Client: The target is a MarR-family winged helix-turn-helix transcriptional regulator from Actinomycetes, possibly just one domain of it; proteins of this family typically bind DNA. The starting binder is a nanobody, numbered sequentially along its chain.
Target sequence: MTQLHVMRARQLFRDLGLHPGHELLMMYLWDTGPRRQSDLAAAFDTDSASMTRTVQRLERAGFVRRRPDPSDGRATLVETTPAGMALRGQVEKLWADLEDVTTGDMTQDERRVLLHGLERVEDNLAARQRPDPASAD
Starting binder sequence: QVQLQESGGGLVQAGGSLRLSCAASGTLSSDSVMGWYRQAPGKEREFVATIDTGGSAAYADSVKGRFTISRDNAKNTVYLQMNSLKPEDTAVYYCAVLNFVGRARWYWGQGTQVTVSS

Predicted complex (target, then binder):
Amino acid sequence: MTQLHVMRARQLFRDLGLHPGHELLMMYLWDTGPRRQSDLAAAFDTDSASMTRTVQRLERAGFVRRRPDPSDGRATLVETTPAGMALRGQVEKLWADLEDVTTGDMTQDERRVLLHGLERVEDNLAARQRPDPASAD
Amino acid sequence: QVQLQESGGGLVQAGGSLRLSCAASGTLSSDSVMGWYRQAPGKEREFVATIDTGGSAAYADSVKGRFTISRDNAKNTVYLQMNSLKPEDTAVYYCAVLNFVGRARWYWGQGTQVTVSS
């Protein structure tokens, strides 16, 4: 997955009022299927409290749900909802449209610069666009 | 734009049933998702159920087996049949639509009160 594909997914998520980085978690779940919340924290190299907050935000937004793990009732599985799977379809369409547009690929160095710039933009937007839990647009 | 009109809330005894409905006006994409969320006093809004245009549904664990979501694509209307209601189900229930016509966006209803007395 290229850095440009990540950037296009972030734009779609931003339009939905989601935080930067939520697209990466959703893409991971689309690839892996249901995962323990602890395994997600490990995969994204973050603490359990931070992953809990991220999962709760996605769950409130309707893109994931949590349920007890049948193999260990103390563990929590995180999985996509029908809305989360519909979002996959939209992201894949954006990626296909992107691939149709271009006559030239960015170099590896250009992609690195873009990814770094996107991370800076993401940080700025996250500081200003935290959604209200009760928000209704 | 999508506008939502909810109906069917009210007061019911524990063990009873209610049927919520929500009609969406406007154009929905073929991959739109309709659903229900609820918010009890002092709690955050929580997922209840969603359904896509193909009839694929998901439910919160707390309502699975008791609630059934269905969708009439011709009327752009989603229904929530709520059986075996418990006092814990007392909340404002919000209709929600995730639409992809134009930009991707959630649309929310005004909410309808469901109160389950013991």
What does the binder's site look like?

Consultant: It joins two kinds of surface. One is helical and largely nonpolar, with the target's Leu16, Ala83, Ala86 and Leu87, plus polar Gln90 and acidic Asp15. The other runs from Arg60 through Gly62 and Phe63 into a strand rich in arginine, including Arg65 and Arg67. In the starting model, the binder's CDR3 covers the helices, its CDR2 sits by the target's Pro82 and Arg65, and its framework Glu44 forms a salt bridge with the target's Arg60. All of this is computed: structures and binding effects alike come from modelling, not measurement, so whether any design truly binds is unknown.

Client: First step, on the starting design as the baseline: L98Q + F100V, both in CDR3. Does this pair leave predicted binding intact?

Consultant: No, it is predicted to impair binding severely, so the baseline stays. Leu98 packs against the target's Phe63 and Ala83, and Phe100 against its Ala86 and Gln90. The model finds no reliable placement for the variant, so the new contacts can't be read. A likely reason is lost nonpolar surface, though the two swaps can't be separated.

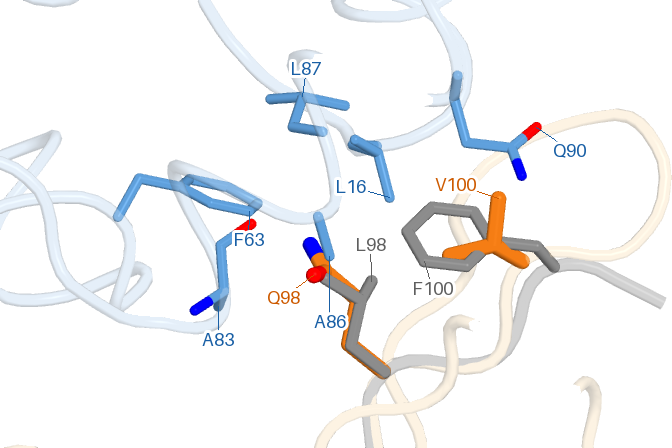
Close-up of L98Q + F100V, with old side chains in gray, new ones in orange, and the target's Leu16, Phe63, Ala83, Ala86, Leu87 and Gln90 in blue. Dashes in these pictures mark polar contacts in a single prediction; a bond that most other predictions lack is treated as absent in the text.

Client: Next, A58F in CDR2. Is it true that this swap would leave predicted binding unaffected?

Consultant: No, binding is expected to drop, and the baseline is unchanged. Ala58 packs against the target's Pro82; with Phe58, the modelled pose is no longer dependable. Phenylalanine is much larger than alanine, so crowding is a plausible cause.

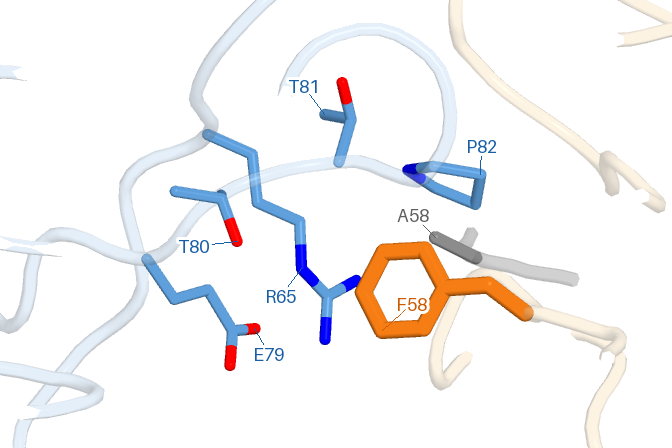
Close-up of A58F near the target's Arg65, Glu79, Thr80, Thr81 and Pro82.

Client: One position earlier, A57G. Characterise its effect on predicted binding.

Consultant: Neutral: binding is modelled as about the same, and the baseline is kept. Ala57 makes only slight contact with the target's Pro82, and Gly57 makes no lasting one. With so little there to begin with, removing a methyl group probably costs little.

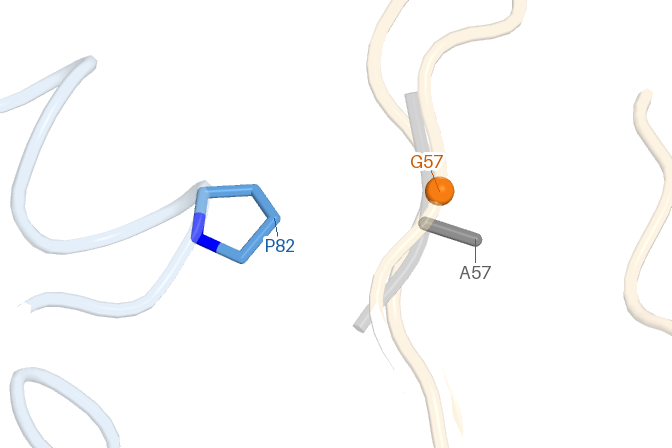
Close-up of A57G beside the target's Pro82.

Client: I need a binder at least as good as the baseline. Does A58F + W106I, in CDR2 and CDR3, clear that bar in the predictions?

Consultant: No, it falls short, with predicted binding worse, so the baseline holds. Trp106 uses its side chain to hydrogen-bond the backbone of the target's Ala61, and packs on Phe63 and Ala83. The variant's pose is too uncertain to show what Ile106 does instead. A58F already lowers predicted binding alone, so W106I can't be judged here.

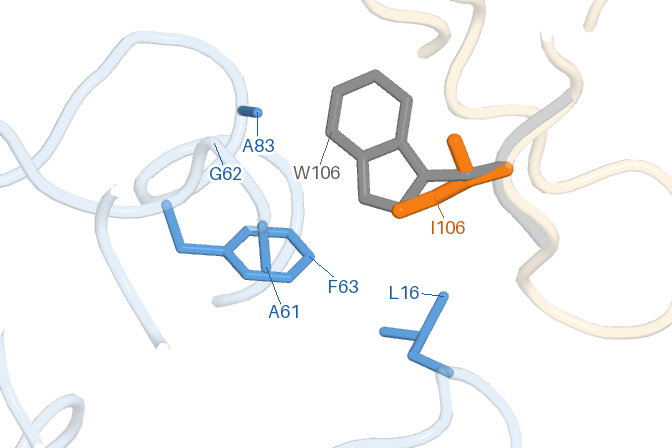
Close-up of W106I, from the A58F + W106I variant, near the target's Leu16, Ala61, Gly62, Phe63 and Ala83.

Client: Does A58G + F100R outperform the baseline in predicted binding?

Consultant: No, it underperforms by a wide margin, and the baseline remains. The swaps affect Ala58's packing on the target's Pro82 and Phe100's on Ala86 and Gln90, and neither new residue is placed with confidence. A charged arginine probably suits the mostly nonpolar helical patch poorly, but A58G may contribute too.

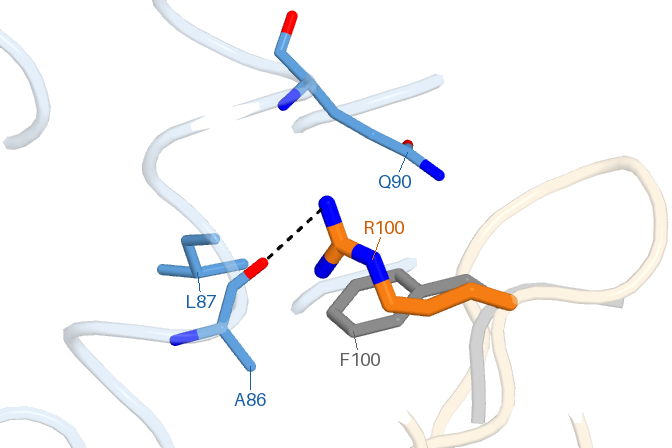
Close-up of F100R, from the A58G + F100R variant, near the target's Ala86, Leu87 and Gln90.

Client: Now three CDR3 swaps together: L98R + R103S + A104F. Do they leave predicted binding intact?

Consultant: No, they are predicted to impair it severely; the baseline stands. Leu98 packs on the target's Phe63 and Ala83, Ala104 packs on Leu16, and Arg103 lies just within reach of Asp15. None of the replacements has a trustworthy position. Putting a charge where Leu98 meets nonpolar surface may hurt, but the three effects are entangled.

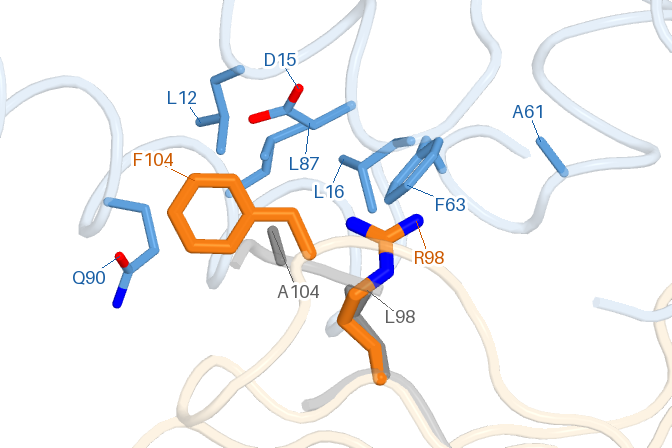
Close-up of L98R and A104F, from the L98R + R103S + A104F variant, near the target's Leu12, Asp15, Leu16, Ala61, Phe63, Leu87 and Gln90.

Client: W106M on its own, in CDR3. Is it true that predicted binding would be unaffected?

Consultant: No, binding is predicted to rise markedly, and W106M joins the baseline. Trp106's hydrogen bond to the target's Ala61 backbone and its packing on Ala83 disappear; Met106 keeps the contact with Phe63. Meanwhile the binder's Leu98 gains packing on the target's Leu87, and its Trp108 on Gly62. Perhaps the slimmer, more flexible methionine lets its neighbours settle closer.

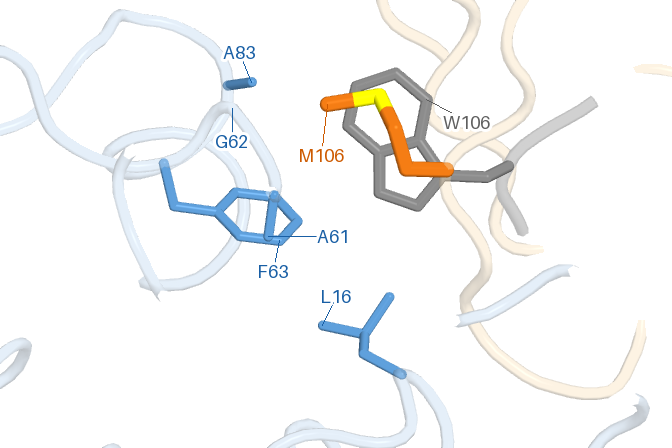
Close-up of W106M near the target's Leu16, Ala61, Gly62, Phe63 and Ala83.

Client: On that new baseline, F100A + A104N + R105Y, all in CDR3. Characterise the predicted effect.

Consultant: Strongly unfavourable: predicted binding suffers, and the W106M design remains the baseline. Phe100 now packs on the target's Leu87 and Gln90, Ala104 on Leu16, and Arg105 only grazes Leu16. The variant has no settled pose to compare. Cutting Phe100 down to alanine removes much nonpolar surface, a likely but unisolated part of the loss.

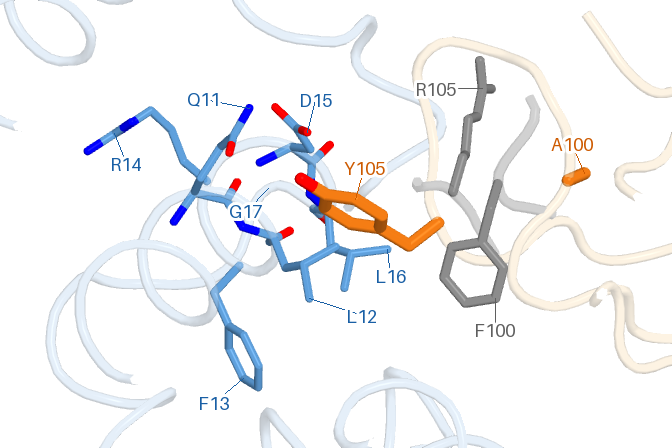
Close-up of F100A and R105Y, from the F100A + A104N + R105Y variant, near the target's Gln11 through Gly17.

Client: Does V33L + R105H, in CDR1 and CDR3, at least match the baseline in predicted binding?

Consultant: Yes, and surpasses it: binding is predicted to be better, so both swaps are carried forward. Val33 only skims the target's Ala86, while Leu33 packs on both Ala83 and Ala86. Residue 105 stays peripheral, with His105 lightly touching Asp15 and Leu16. Leucine's extra nonpolar reach is a reasonable explanation, although R105H could also matter.

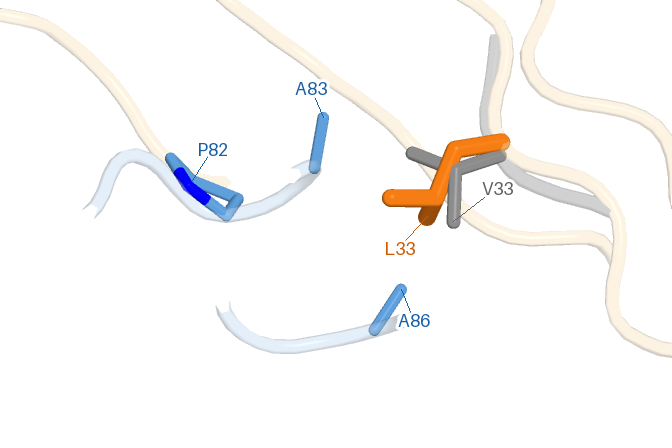
Close-up of V33L, from the V33L + R105H variant, near the target's Pro82, Ala83 and Ala86.

Client: Does Y59K + F100V, in CDR2 and CDR3, outperform this baseline in predicted binding?

Consultant: No, it underperforms badly, and the baseline is retained. Tyr59 sits at the edge of the target's Arg65, and Phe100 packs on Leu87 and Gln90; the variant's own contacts can't be resolved. Lysine would bring positive charge towards an arginine, which probably repels it, but the smaller Val100 may be equally to blame.

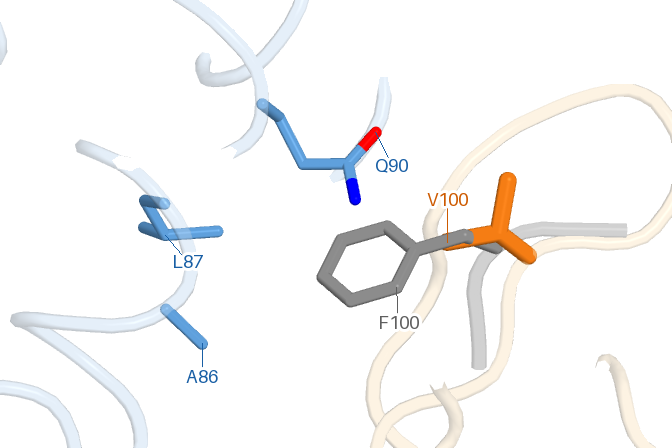
Close-up of F100V, from the Y59K + F100V variant, near the target's Ala86, Leu87 and Gln90.

Client: T50N alone, in CDR2. Does it leave predicted binding intact?

Consultant: No, it is predicted to impair binding, so Thr50 stays in the baseline. Both Thr50 and Asn50 pack on the target's Pro82, so the contacts don't explain the loss.

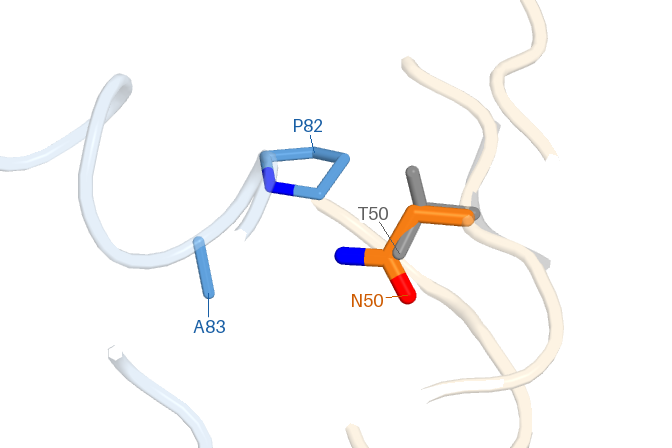
Close-up of T50N near the target's Pro82 and Ala83.

Client: Then T50V + R103H, in CDR2 and CDR3. Is it true that predicted binding would be unaffected?

Consultant: No, binding is expected to drop sharply, and the baseline is unaltered. Val50 still packs on the target's Pro82, as Thr50 does. His103 keeps Arg103's packing on Asp15 and even adds a hydrogen bond to it. These contacts give no reason for so large a loss, nor do they show which swap causes it.

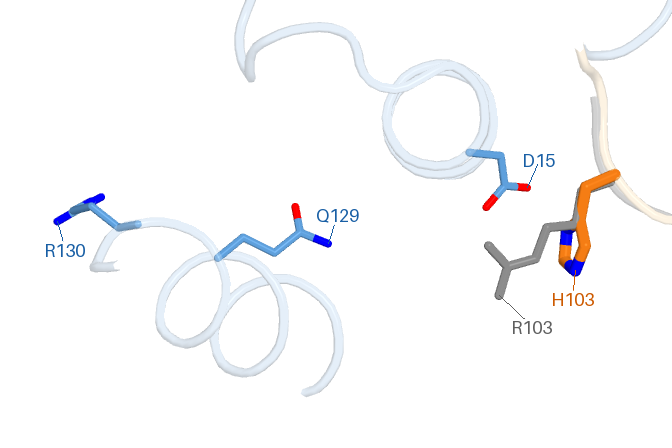
Close-up of R103H, from the T50V + R103H variant, near the target's Asp15, Gln129 and Arg130.

Client: H105K, in CDR3. Characterise its predicted effect.

Consultant: Neutral: predicted binding is about the same, and His105 stays in the baseline. His105 lightly touches the target's Asp15 and Leu16; Lys105 touches only Leu16. A residue this marginal probably has little influence either way.

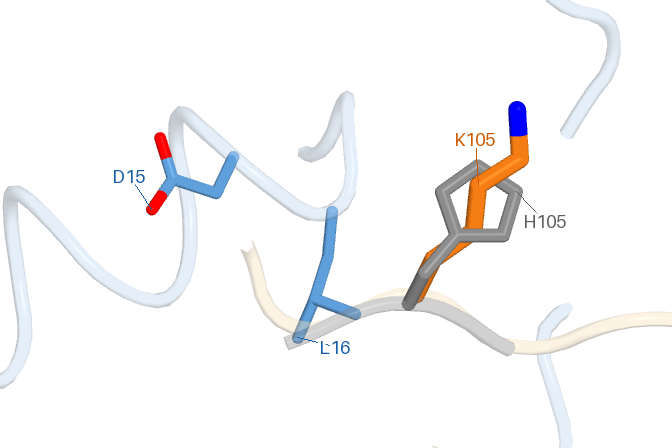
Close-up of H105K near the target's Asp15 and Leu16.

Client: L33V + T50N + Y59D, spanning CDR1 and CDR2. Does this variant clear the baseline's bar in the predictions?

Consultant: Yes, and surpasses it: predicted binding is better, and all three swaps enter the baseline. Asp59 forms a salt bridge with the target's Arg65, alongside a hydrogen bond from its own backbone, where Tyr59 has only slight contact. Asn50's side chain now hydrogen-bonds the backbone of Gly62, and Val33 packs on Pro82 and Ala83. The pose also shifts: the binder's Phe47 leaves Arg65, and its Arg45 loses a hydrogen bond to Arg60's backbone. Opposite charges at position 59 are a likely benefit, but the swaps aren't isolated. T50N alone lowers predicted binding, so its value seems to depend on its partners.

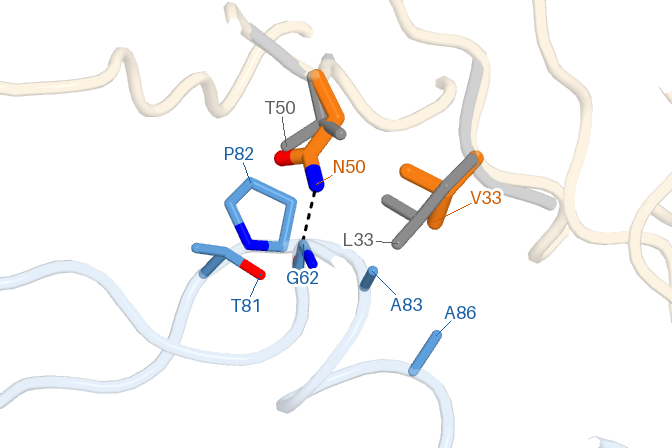
Close-up of L33V and T50N, from the L33V + T50N + Y59D variant, near the target's Gly62, Thr81, Pro82, Ala83 and Ala86.

Client: L98Q + F100Y, in CDR3. Does it outperform the new baseline in predicted binding?

Consultant: No, it underperforms, and the baseline stays. Leu98 packs on the target's Leu16 and Ala83; Gln98 keeps Ala83 and adds a side-chain hydrogen bond to its backbone. Phe100 packs on Ala86, Leu87 and Gln90, while Tyr100 packs on Leu16 and Gln90. Extra polarity in a largely nonpolar patch may outweigh the gained bond, though either swap could be responsible.

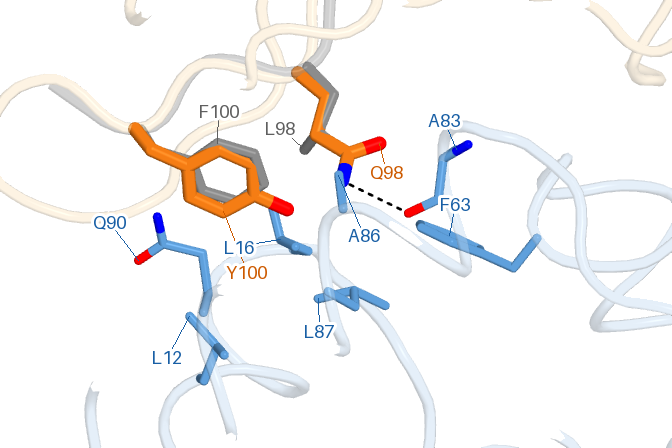
Close-up of L98Q + F100Y near the target's Leu12, Leu16, Phe63, Ala83, Ala86, Leu87 and Gln90.

Client: Which design finishes best?

Consultant: The one from the L33V + T50N + Y59D step, predicted to bind far better than the start. It differs from the start by T50N + Y59D + R105H + W106M, since position 33 is back to valine.
Final binder sequence: QVQLQESGGGLVQAGGSLRLSCAASGTLSSDSVMGWYRQAPGKEREFVANIDTGGSAADADSVKGRFTISRDNAKNTVYLQMNSLKPEDTAVYYCAVLNFVGRAHMYWGQGTQVTVSS

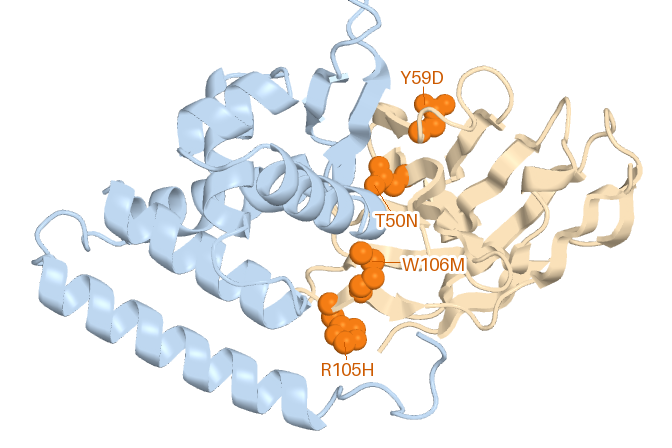
The whole final complex, with the target in pale blue, the binder in pale orange, and the side chains that differ from the start as orange spheres.

Client: So what does this target want from a binder?

Consultant: The predictions favor nonpolar CDR3 side chains against the helices: Leu98 and Phe100. Every replacement tried at either position accompanies a loss, though always alongside other swaps. At 106, methionine is clearly preferred to tryptophan; isoleucine remains unresolved. Small Ala104 fits against Leu16, and both larger replacements appear in losing combinations.

The arginine-rich side calls for acid. Asp59 pairs with the target's Arg65 and Glu44 with its Arg60, while lysine at 59 appears only in a losing pair. Conversely, Arg103 suits the acidic spot, forming salt bridges with Asp15 and Glu122 in the final model.

In CDR2, avoid phenylalanine at 58, where alanine fits. Asn50 looks useful only in the company of the other swaps. Position 33 accepts valine or leucine within improved combinations, while 57 and 105 seem forgiving: glycine matches alanine at 57, and lysine matches histidine at 105.